# Mutational analysis of a nanobody against an autophagy-related protein

The target is a eukaryotic autophagy-related protein. Its site combines an exposed strand edge with neighbouring helices, where hydrophobic side chains lie among largely basic ones.

Target sequence: MAKSSFKMEHTLERRQAEASHIREKYPDRIPVIVERAEKSGVPEIDKKKYLVPADLTVGQFVYVVRKRIKLGPEKAIFIFVKNILPPTASMMSVIYEEYKDEDGFLYMTYSGENTFGF

Starting nanobody (VHH) sequence: QVQLAETGGGLVQPGGARTLSCAASESIISKADVGWYRQAPGKPRELVAEITSSGSITYGDSLKGRFTISRDNAANTVNLQMNNLAPEDTALYYCNAFNVTYMIFDGYWGQGTQVTVSS

Co-folded model of the target and the binder:
């Protein structure tokens, strides 16, 4: 089972407390953890914790991640939620409502291939 | 790695005053939302005061007027002035710094400093 390094580094109670604190301070933002998939073929991201506007689309957030990993314009990147490739036109708030973790964070994994973890 | 250090705790007489200081190992205080929290044994952690990066201030409900939070950017600290202390103010006092830049957030907690008001 591929498990989030953020979840491995922090207890559930600490993650819940941080997400709750964040949601209280920034109720119009979505707390997101972004991590690289195994065998992804793309650079590792230097920062994994994001607060994204609720009305940001998935496609817009993919662009943000591309910029952070400094991916060349000819290279593809795919961002998954629970092994599903969400539609790029979906709002992050919609994805959050459907896929948020029990700790209150939305976990997303990126890869250079459109087949997650297989 | 950013580290927060609280100082200024200790034993104080009822009616006394104390200033707690939260210092960061890096120059992040001027850009962060910084809050002071406290937790007494057997009680939940509660907000004492917060100062946002824009300078807005919020105090815990029962603490306004006795406690004052301020930011000192030159010293890279956020200070909590506590006046007219009573035994119910006895607690472990922590600082938290929270920074959001270009949709990236970082949060830091200090280890806490004990304030004990003798009855």
């Amino acid at each position: 089972m591929a498990k989030s390094s953020f979840k491995m580094e922090h207890t559930l109670e600490r993650r819940q407390a941080e997400a709750s604190h964040i949601r209280e301070k920034y109720p119009d933002r979505i707390p997101v953890i972004v991590e690289r998939a195994e065998k992804s073929g793309v650079p590792e991201i230097d920062k994994k914790k994001y607060l994204v506007p609720a009305d940001l689309t998935v496609g817009q957030f993919v662009y943000v991640v591309r910029k952070r990993i400094k991916l060349g314009p000819e290279k593809a990147i795919f961002i998954f939620v629970k092994n599903i490739l969400p539609p790029t036109a979906s709002m992050m708030s919609v994805i959050y409502e459907e896929y948020k973790d029990e700790d209150g964070f939305l976990y997303m994994t990126y890869s250079g291939e459109n087949t997650f973890g297989f | 790695q950013v580290q927060l250090a609280e100082t200024g705790g200790g034993l104080v007489q009822p009616g006394g005053a104390r200033t707690l200081s939260c210092a960061a190992s890096e120059s992040i205080i001027s850009k962060a939302d910084v809050g002071w929290y406290r937790q007494a044994p057997g009680k939940p952690r509660e907000l004492v005061a917060e100062i946002t990066s824009s300078g807005s201030i919020t105090y815990g409900d029962s603490l306004k007027g006795r406690f004052t939070i301020s930011r000192d950017n030159a010293a890279n600290t956020v200070n909590l002035q506590m006046n007219n202390l009573a035994p119910e103010d006895t607690a472990l006092y922590y600082c938290n710094a929270f920074n959001v830049t270009y949709m990236i957030f970082d949060g830091y907690w200090g280890q806490g400093t004990q304030v004990t008001v003798s009855s």

Numbering is sequential along each chain. All structures and binding outcomes are computed predictions, with no measurements behind them.

Initially, the binder's CDR3 loop pairs its backbone with target strand residues K49 and L51, while acidic residues in CDR1 and CDR2 meet target helix residue K25.

## 1. Candidate M103->N/F105->S/D106->N

In CDR3, M103 lies against target V52, P53, L56 and V64, F105 against target I22, K49, Y50, L51 and the target's own F105, and D106 grazes target K47. Within the binder, these changes decrease predicted affinity. No reliable pose emerges, probably because small polar side chains replace the hydrophobic packing poorly.

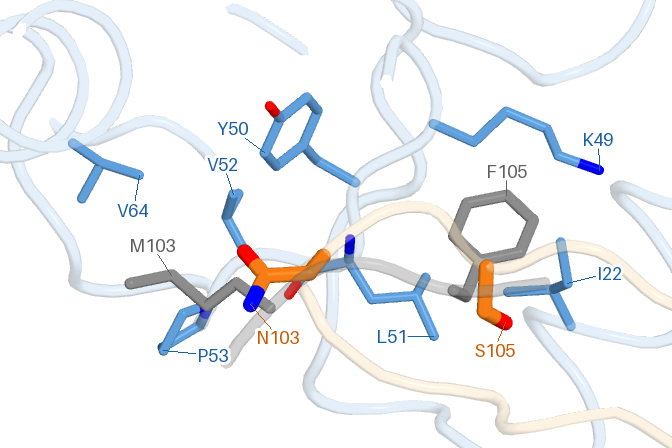
F105->S and M103->N overlaid on the earlier pose, with old side chains gray, new ones orange and target residues, including I22, L51 and V64, blue. Throughout, dashed lines are the polar contacts of just the one model drawn; only those that persist from model to model count as bonds in the text.

## 2. Candidate V100->L/I104->V

CDR3 residue V100 touches target Y26 and L51, and I104 touches target K47, Y50 and R68. Compared with the running best, this binder shows a predicted gain in affinity, and both mutations are carried forward. L100 keeps the same partners, while V104 loses target R68. Leucine may fill its space better, but neither mutation is tested alone.

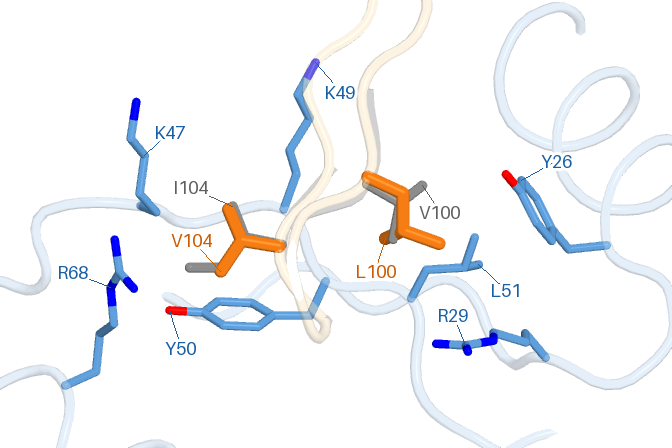
I104->V and V100->L beside target Y26, K47, Y50, L51 and R68.

## 3. Candidate E50->D/F105->Y

E50 in CDR2 forms a salt bridge with target K25, and binder F105 sits between target I22 and the strand. With both mutations in place, modelled binding is about the same as for the running best, so neither is kept. D50 preserves the bridge, and hydrogen bonds appear from Y105 to target E18 and from binder D33 to target Y26. The cost of shedding water may offset these bonds.

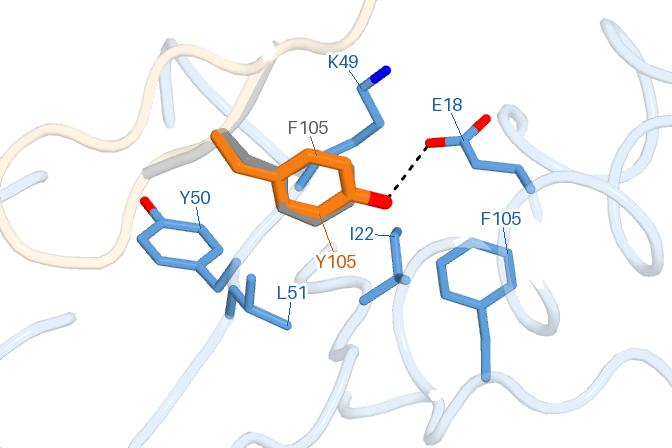
F105->Y among target E18, I22, K49, Y50 and L51.

## 4. Candidate F105->L/D106->N

Binder F105 rests on target I22 and K49 through L51, while D106 only brushes target K47. The variant is predicted to bind far worse than the running best. Its placement is uncertain; losing the aromatic ring, an acid near a target lysine, or both could be responsible.

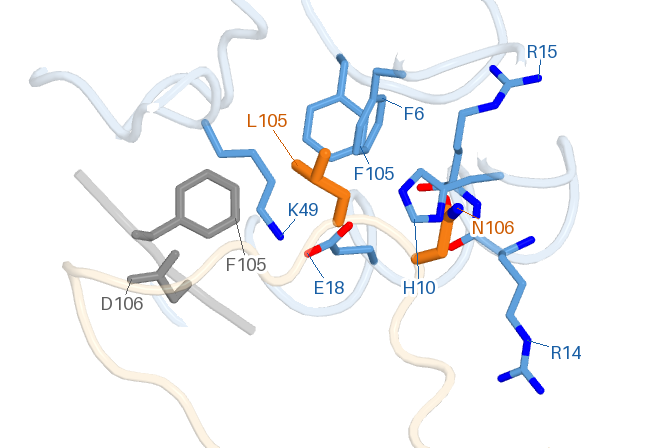
F105->L and D106->N overlaid on the earlier pose, with target R14, E18, K49 and F105.

## 5. Candidate D33->E/F98->M

D33 in CDR1 pairs with the charge of target K25, and F98 in CDR3 covers target I22, K25 and Y26. The prediction places this candidate level with the running best, which stays. E33 retains the salt bridge, and M98 lies against target H21 and K25. Preserving acidic and hydrophobic character appears sufficient here.

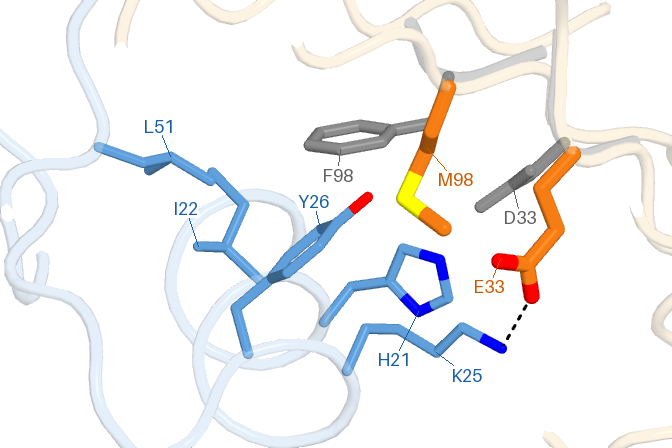
F98->M and D33->E near target H21, I22, K25 and Y26.

## 6. Candidate F98->R/F105->Y

Binder F98 contacts target I22, K25 and Y26, and binder F105 spans I22 and the target strand. The double change sharply decreases predicted affinity, leaving no dependable pose. Since tyrosine is tolerated in candidate 3, the likelier cause is arginine's positive charge beside target K25.

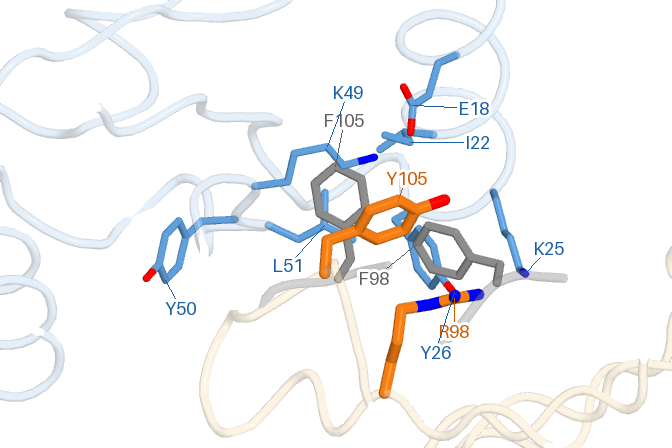
F105->Y and F98->R with target E18, I22, K25 and Y26.

## 7. Candidate D33->Y/N96->T/F105->L

In the binder, D33 bridges to target K25, N96 of CDR3 hydrogen-bonds to target H21, and F105 lies along the target strand. Relative to the running best, this candidate shows a loss of computed affinity. Its contacts are unresolved, and any of the mutations could disrupt a useful interaction.

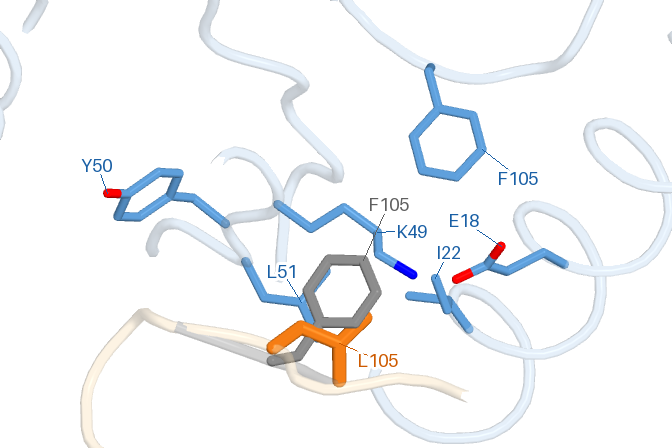
F105->L beside target I22, K49, Y50 and L51.

## 8. Candidate F98->Q/F105->E

Both binder phenylalanines touch target I22, with F98 also reaching target K25 and Y26. With these mutations in place, predicted binding is much weaker than for the running best. No clear pose results. Polar replacements presumably cover I22 poorly, and glutamate may also repel target E18.

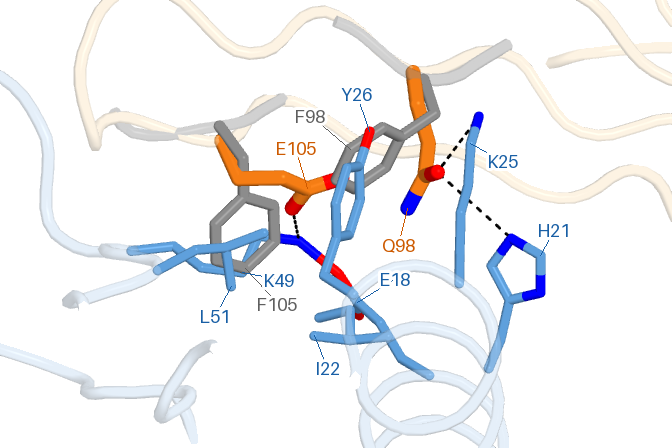
F105->E and F98->Q near target E18, I22, K25 and L51.

## 9. Candidate N96->F/F105->P

Binder N96 hydrogen-bonds to target H21, and binder F105 pairs its backbone with target K49. According to the prediction, this variant binds far worse than the running best, and its position is unsettled. Proline lacks an amide hydrogen and could break the strand pairing, while F96 may crowd the target helix.

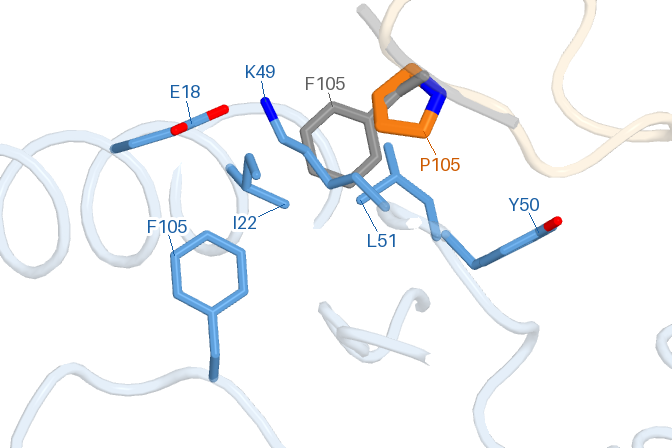
F105->P against target I22, K49, Y50 and L51.

## 10. Candidate V104->Q/F105->R

Binder V104 rests on target K47 and Y50, and its neighbour F105 reaches target I22 and L51. The calculation puts this pair far below the running best, without a trustworthy pose. Both positions lose hydrophobic character, and arginine may be repelled by target K49.

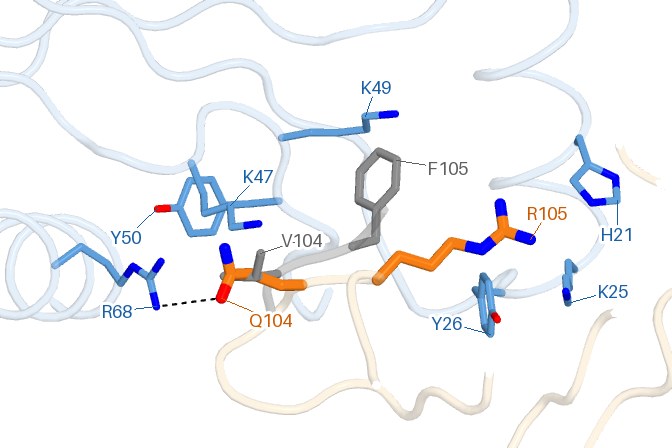
F105->R and V104->Q with target K47, K49, Y50 and R68.

## 11. Candidate L100->F/V104->D

Binder L100 meets target Y26 and L51, while V104 meets target K47 and Y50. Together the changes greatly decrease predicted affinity. New contacts cannot be assigned. Phenylalanine may be too bulky, and aspartate, despite nearby positive charges, may substitute poorly for valine against an aromatic ring.

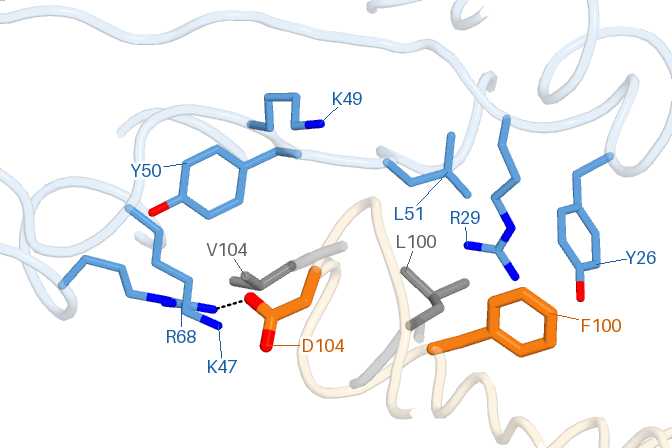
V104->D and L100->F among target Y26, K47, Y50 and L51.

## 12. Candidate E50->R/F98->Y

Binder E50 and F98 both engage target K25, through charge and packing respectively. Compared with the running best, the mutant shows a large predicted loss of affinity and has no well-defined pose. Charge reversal plausibly turns attraction into repulsion, although the added hydroxyl may contribute.

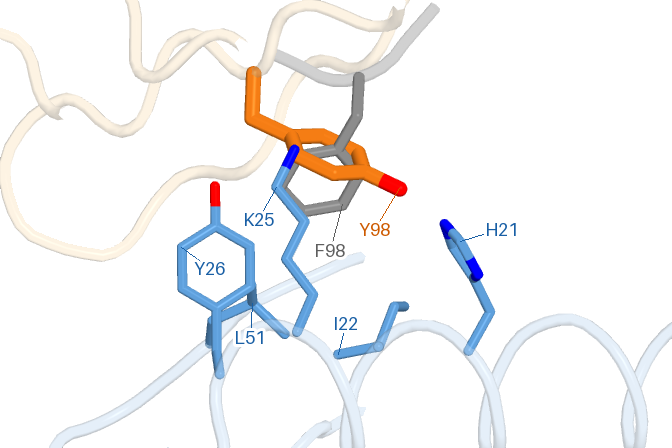
F98->Y near target H21, I22, K25 and Y26.

## 13. Candidate M103->I/G107->K

Binder M103 pairs its backbone with target L51 and reaches target V52, P53, L56 and V64; G107 in CDR3 skims target E18 and K49. With both replaced, binding is expected to be far weaker than for the running best. The arrangement is uncertain. Branched isoleucine may fit worse than flexible methionine, or lysine may bring unwelcome bulk and charge near K49.

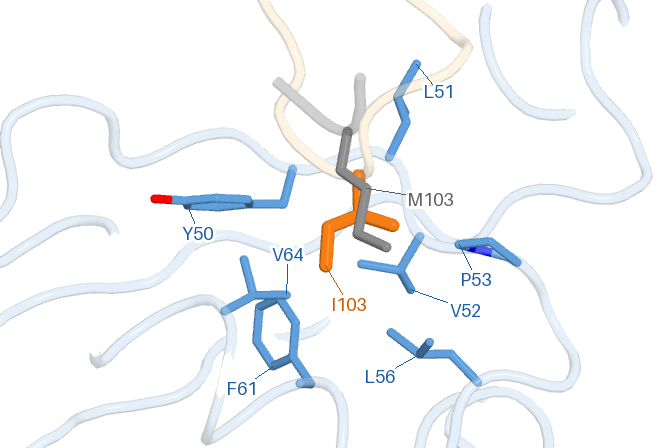
M103->I beside target V52, P53, L56 and V64.

## 14. Candidate I29->L/F105->Y

I29 in CDR1 makes no lasting target contact, while binder F105 sits on target I22 and the strand. The variant is predicted to bind about as well as the running best and is not kept. L29 remains uninvolved, and Y105 again hydrogen-bonds to target E18. Binder Y102 gains a backbone hydrogen bond to target R29, and D106 a salt bridge to target K47, so extra polar contacts need not bring improvement.

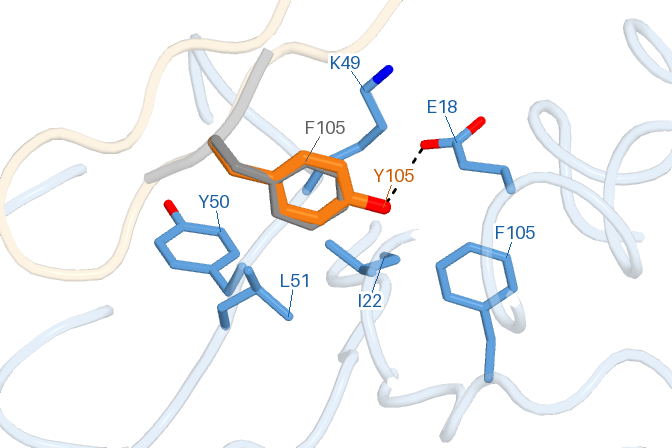
F105->Y with target E18, I22, K49 and L51.

## 15. Candidate I28->V/F105->Y/G107->N

I28 in CDR1 has no consistent target partner, binder F105 adjoins target I22 and the strand, and G107 lightly touches target E18 and K49. The prediction places this candidate above the running best, and all three mutations are carried forward. Y105 bonds to target E18, N107 grazes target E18, H21 and K49, and binder L100 and Y102 engage target R29. Because earlier tyrosine variants bring no gain, V28 or N107 probably contributes, though their sparse contacts do not explain how.

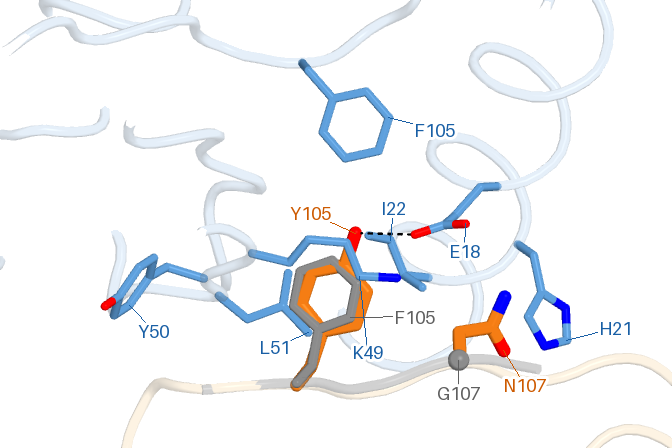
F105->Y and G107->N near target E18, H21, I22 and K49.

## 16. Candidate Y102->S/Y105->L

In CDR3, Y102 makes a backbone hydrogen bond to target R29, and Y105 bonds to target E18 while covering I22. These changes strongly decrease the binder's modelled affinity, and no convincing pose remains. Every candidate with L105 fares worse, suggesting that the ring matters, although each carries other mutations.

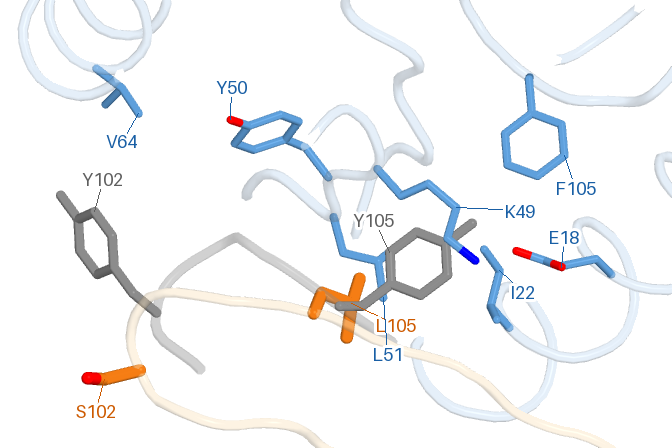
Y105->L and Y102->S overlaid on the earlier pose, with target E18, I22, L51 and V64.

## 17. Candidate F98->R/Y105->R

Binder F98 and Y105 share target I22 and contact target K25 and K49, respectively. Against the running best, this binder shows a steep loss of predicted affinity. It cannot be placed reliably, consistent with arginines suiting neither the hydrophobic surface nor its flanking lysines.

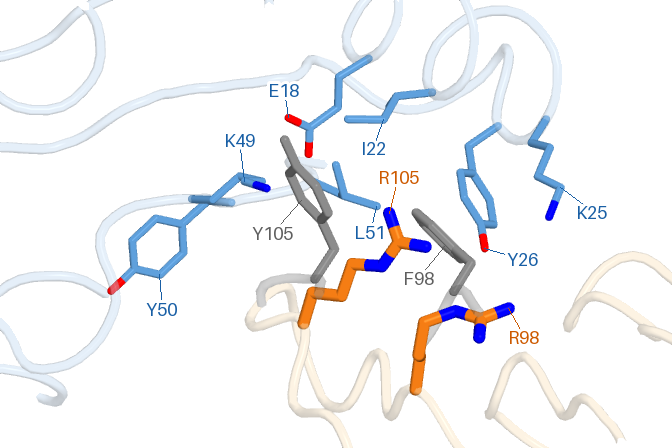
Y105->R and F98->R among target I22, K25, Y26 and K49.

## 18. Candidate E50->D/F98->V

Binder E50 bridges to target K25, and F98 lies over target I22, K25 and Y26. With these mutations in place, predicted binding is much stronger than for the running best, and both are carried forward. Each position keeps its partners. Binder D33 exchanges its salt bridge for a hydrogen bond to target Y26, N96 settles against target H21, and Y102 loses its bond to target R29. Since D50 brings no gain in candidate 3, the compact valine may allow a closer fit, alone or together with the shorter acid.

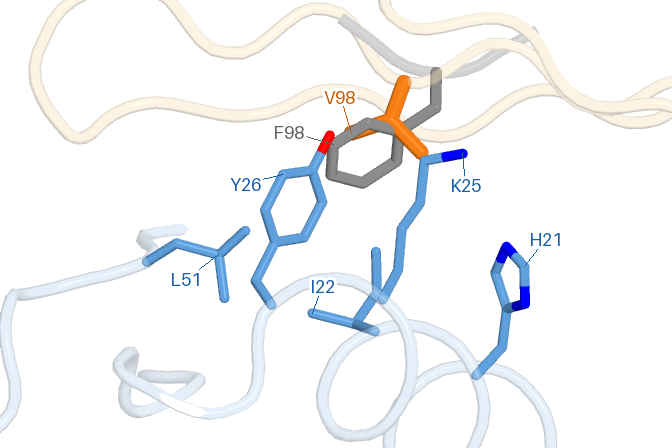
F98->V beside target H21, I22, K25 and Y26.

## 19. Candidate D33->L/V98->Y

Binder D33 hydrogen-bonds to target Y26, and V98 touches target I22, K25 and Y26. According to the prediction, the variant binds far worse than the running best. L33 rests on K25 and Y26 without the hydrogen bond, while Y98 and framework Y37 bond to target H21, which loses contact with binder N96. The larger ring may disturb the fit against the helix, and removing an acid near K25 may add to the cost.

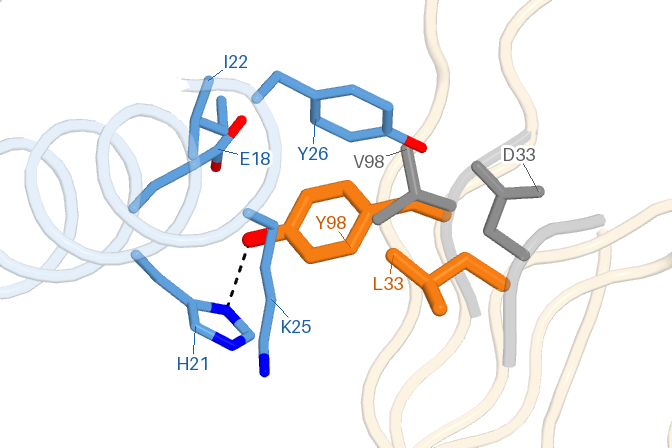
V98->Y and D33->L with target H21, I22, K25 and Y26.

## The final design and what the target favors

Candidate 18 is the overall best, with far better predicted binding than the start and a confidently modelled interface. It carries I28->V/E50->D/F98->V/V100->L/I104->V/F105->Y/G107->N.

Final sequence: QVQLAETGGGLVQPGGARTLSCAASESVISKADVGWYRQAPGKPRELVADITSSGSITYGDSLKGRFTISRDNAANTVNLQMNNLAPEDTALYYCNAVNLTYMVYDNYWGQGTQVTVSS

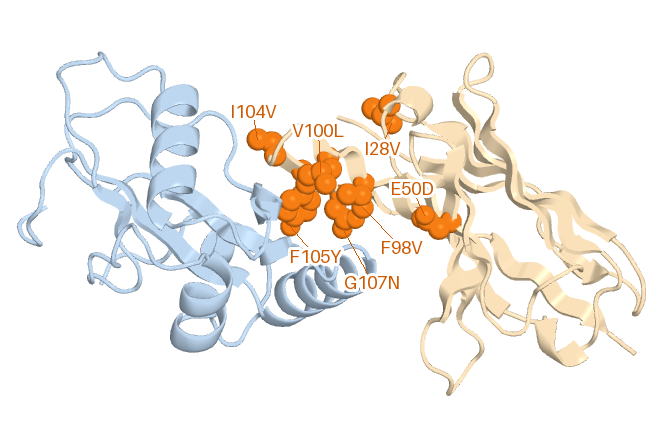
The final complex, with the target pale blue, the binder pale orange and side chains that differ from the start as orange spheres.

The predictions favor a CDR3 whose backbone at 103 and 105 pairs with target L51 and K49. Its preferred side chains are methionine at 103, reaching toward target L56 and V64, and phenylalanine or tyrosine at 105, beside target I22. Aliphatic residues complete the packing, with valine at 98 and 104 and leucine at 100 in the best combination. Around this core, the favored binder has an acid at 50 for target K25, aspartate at 33 for target Y26 and asparagine at 96 for target H21.

Because mutations are always combined, individual preferences remain inferences. Within that limit, the predictions argue against a nonaromatic residue at 105, replacement of M103, polar residues at 104, arginine, glutamine or tyrosine at 98, loss of the acid at 33, and positive charge facing the target's lysines.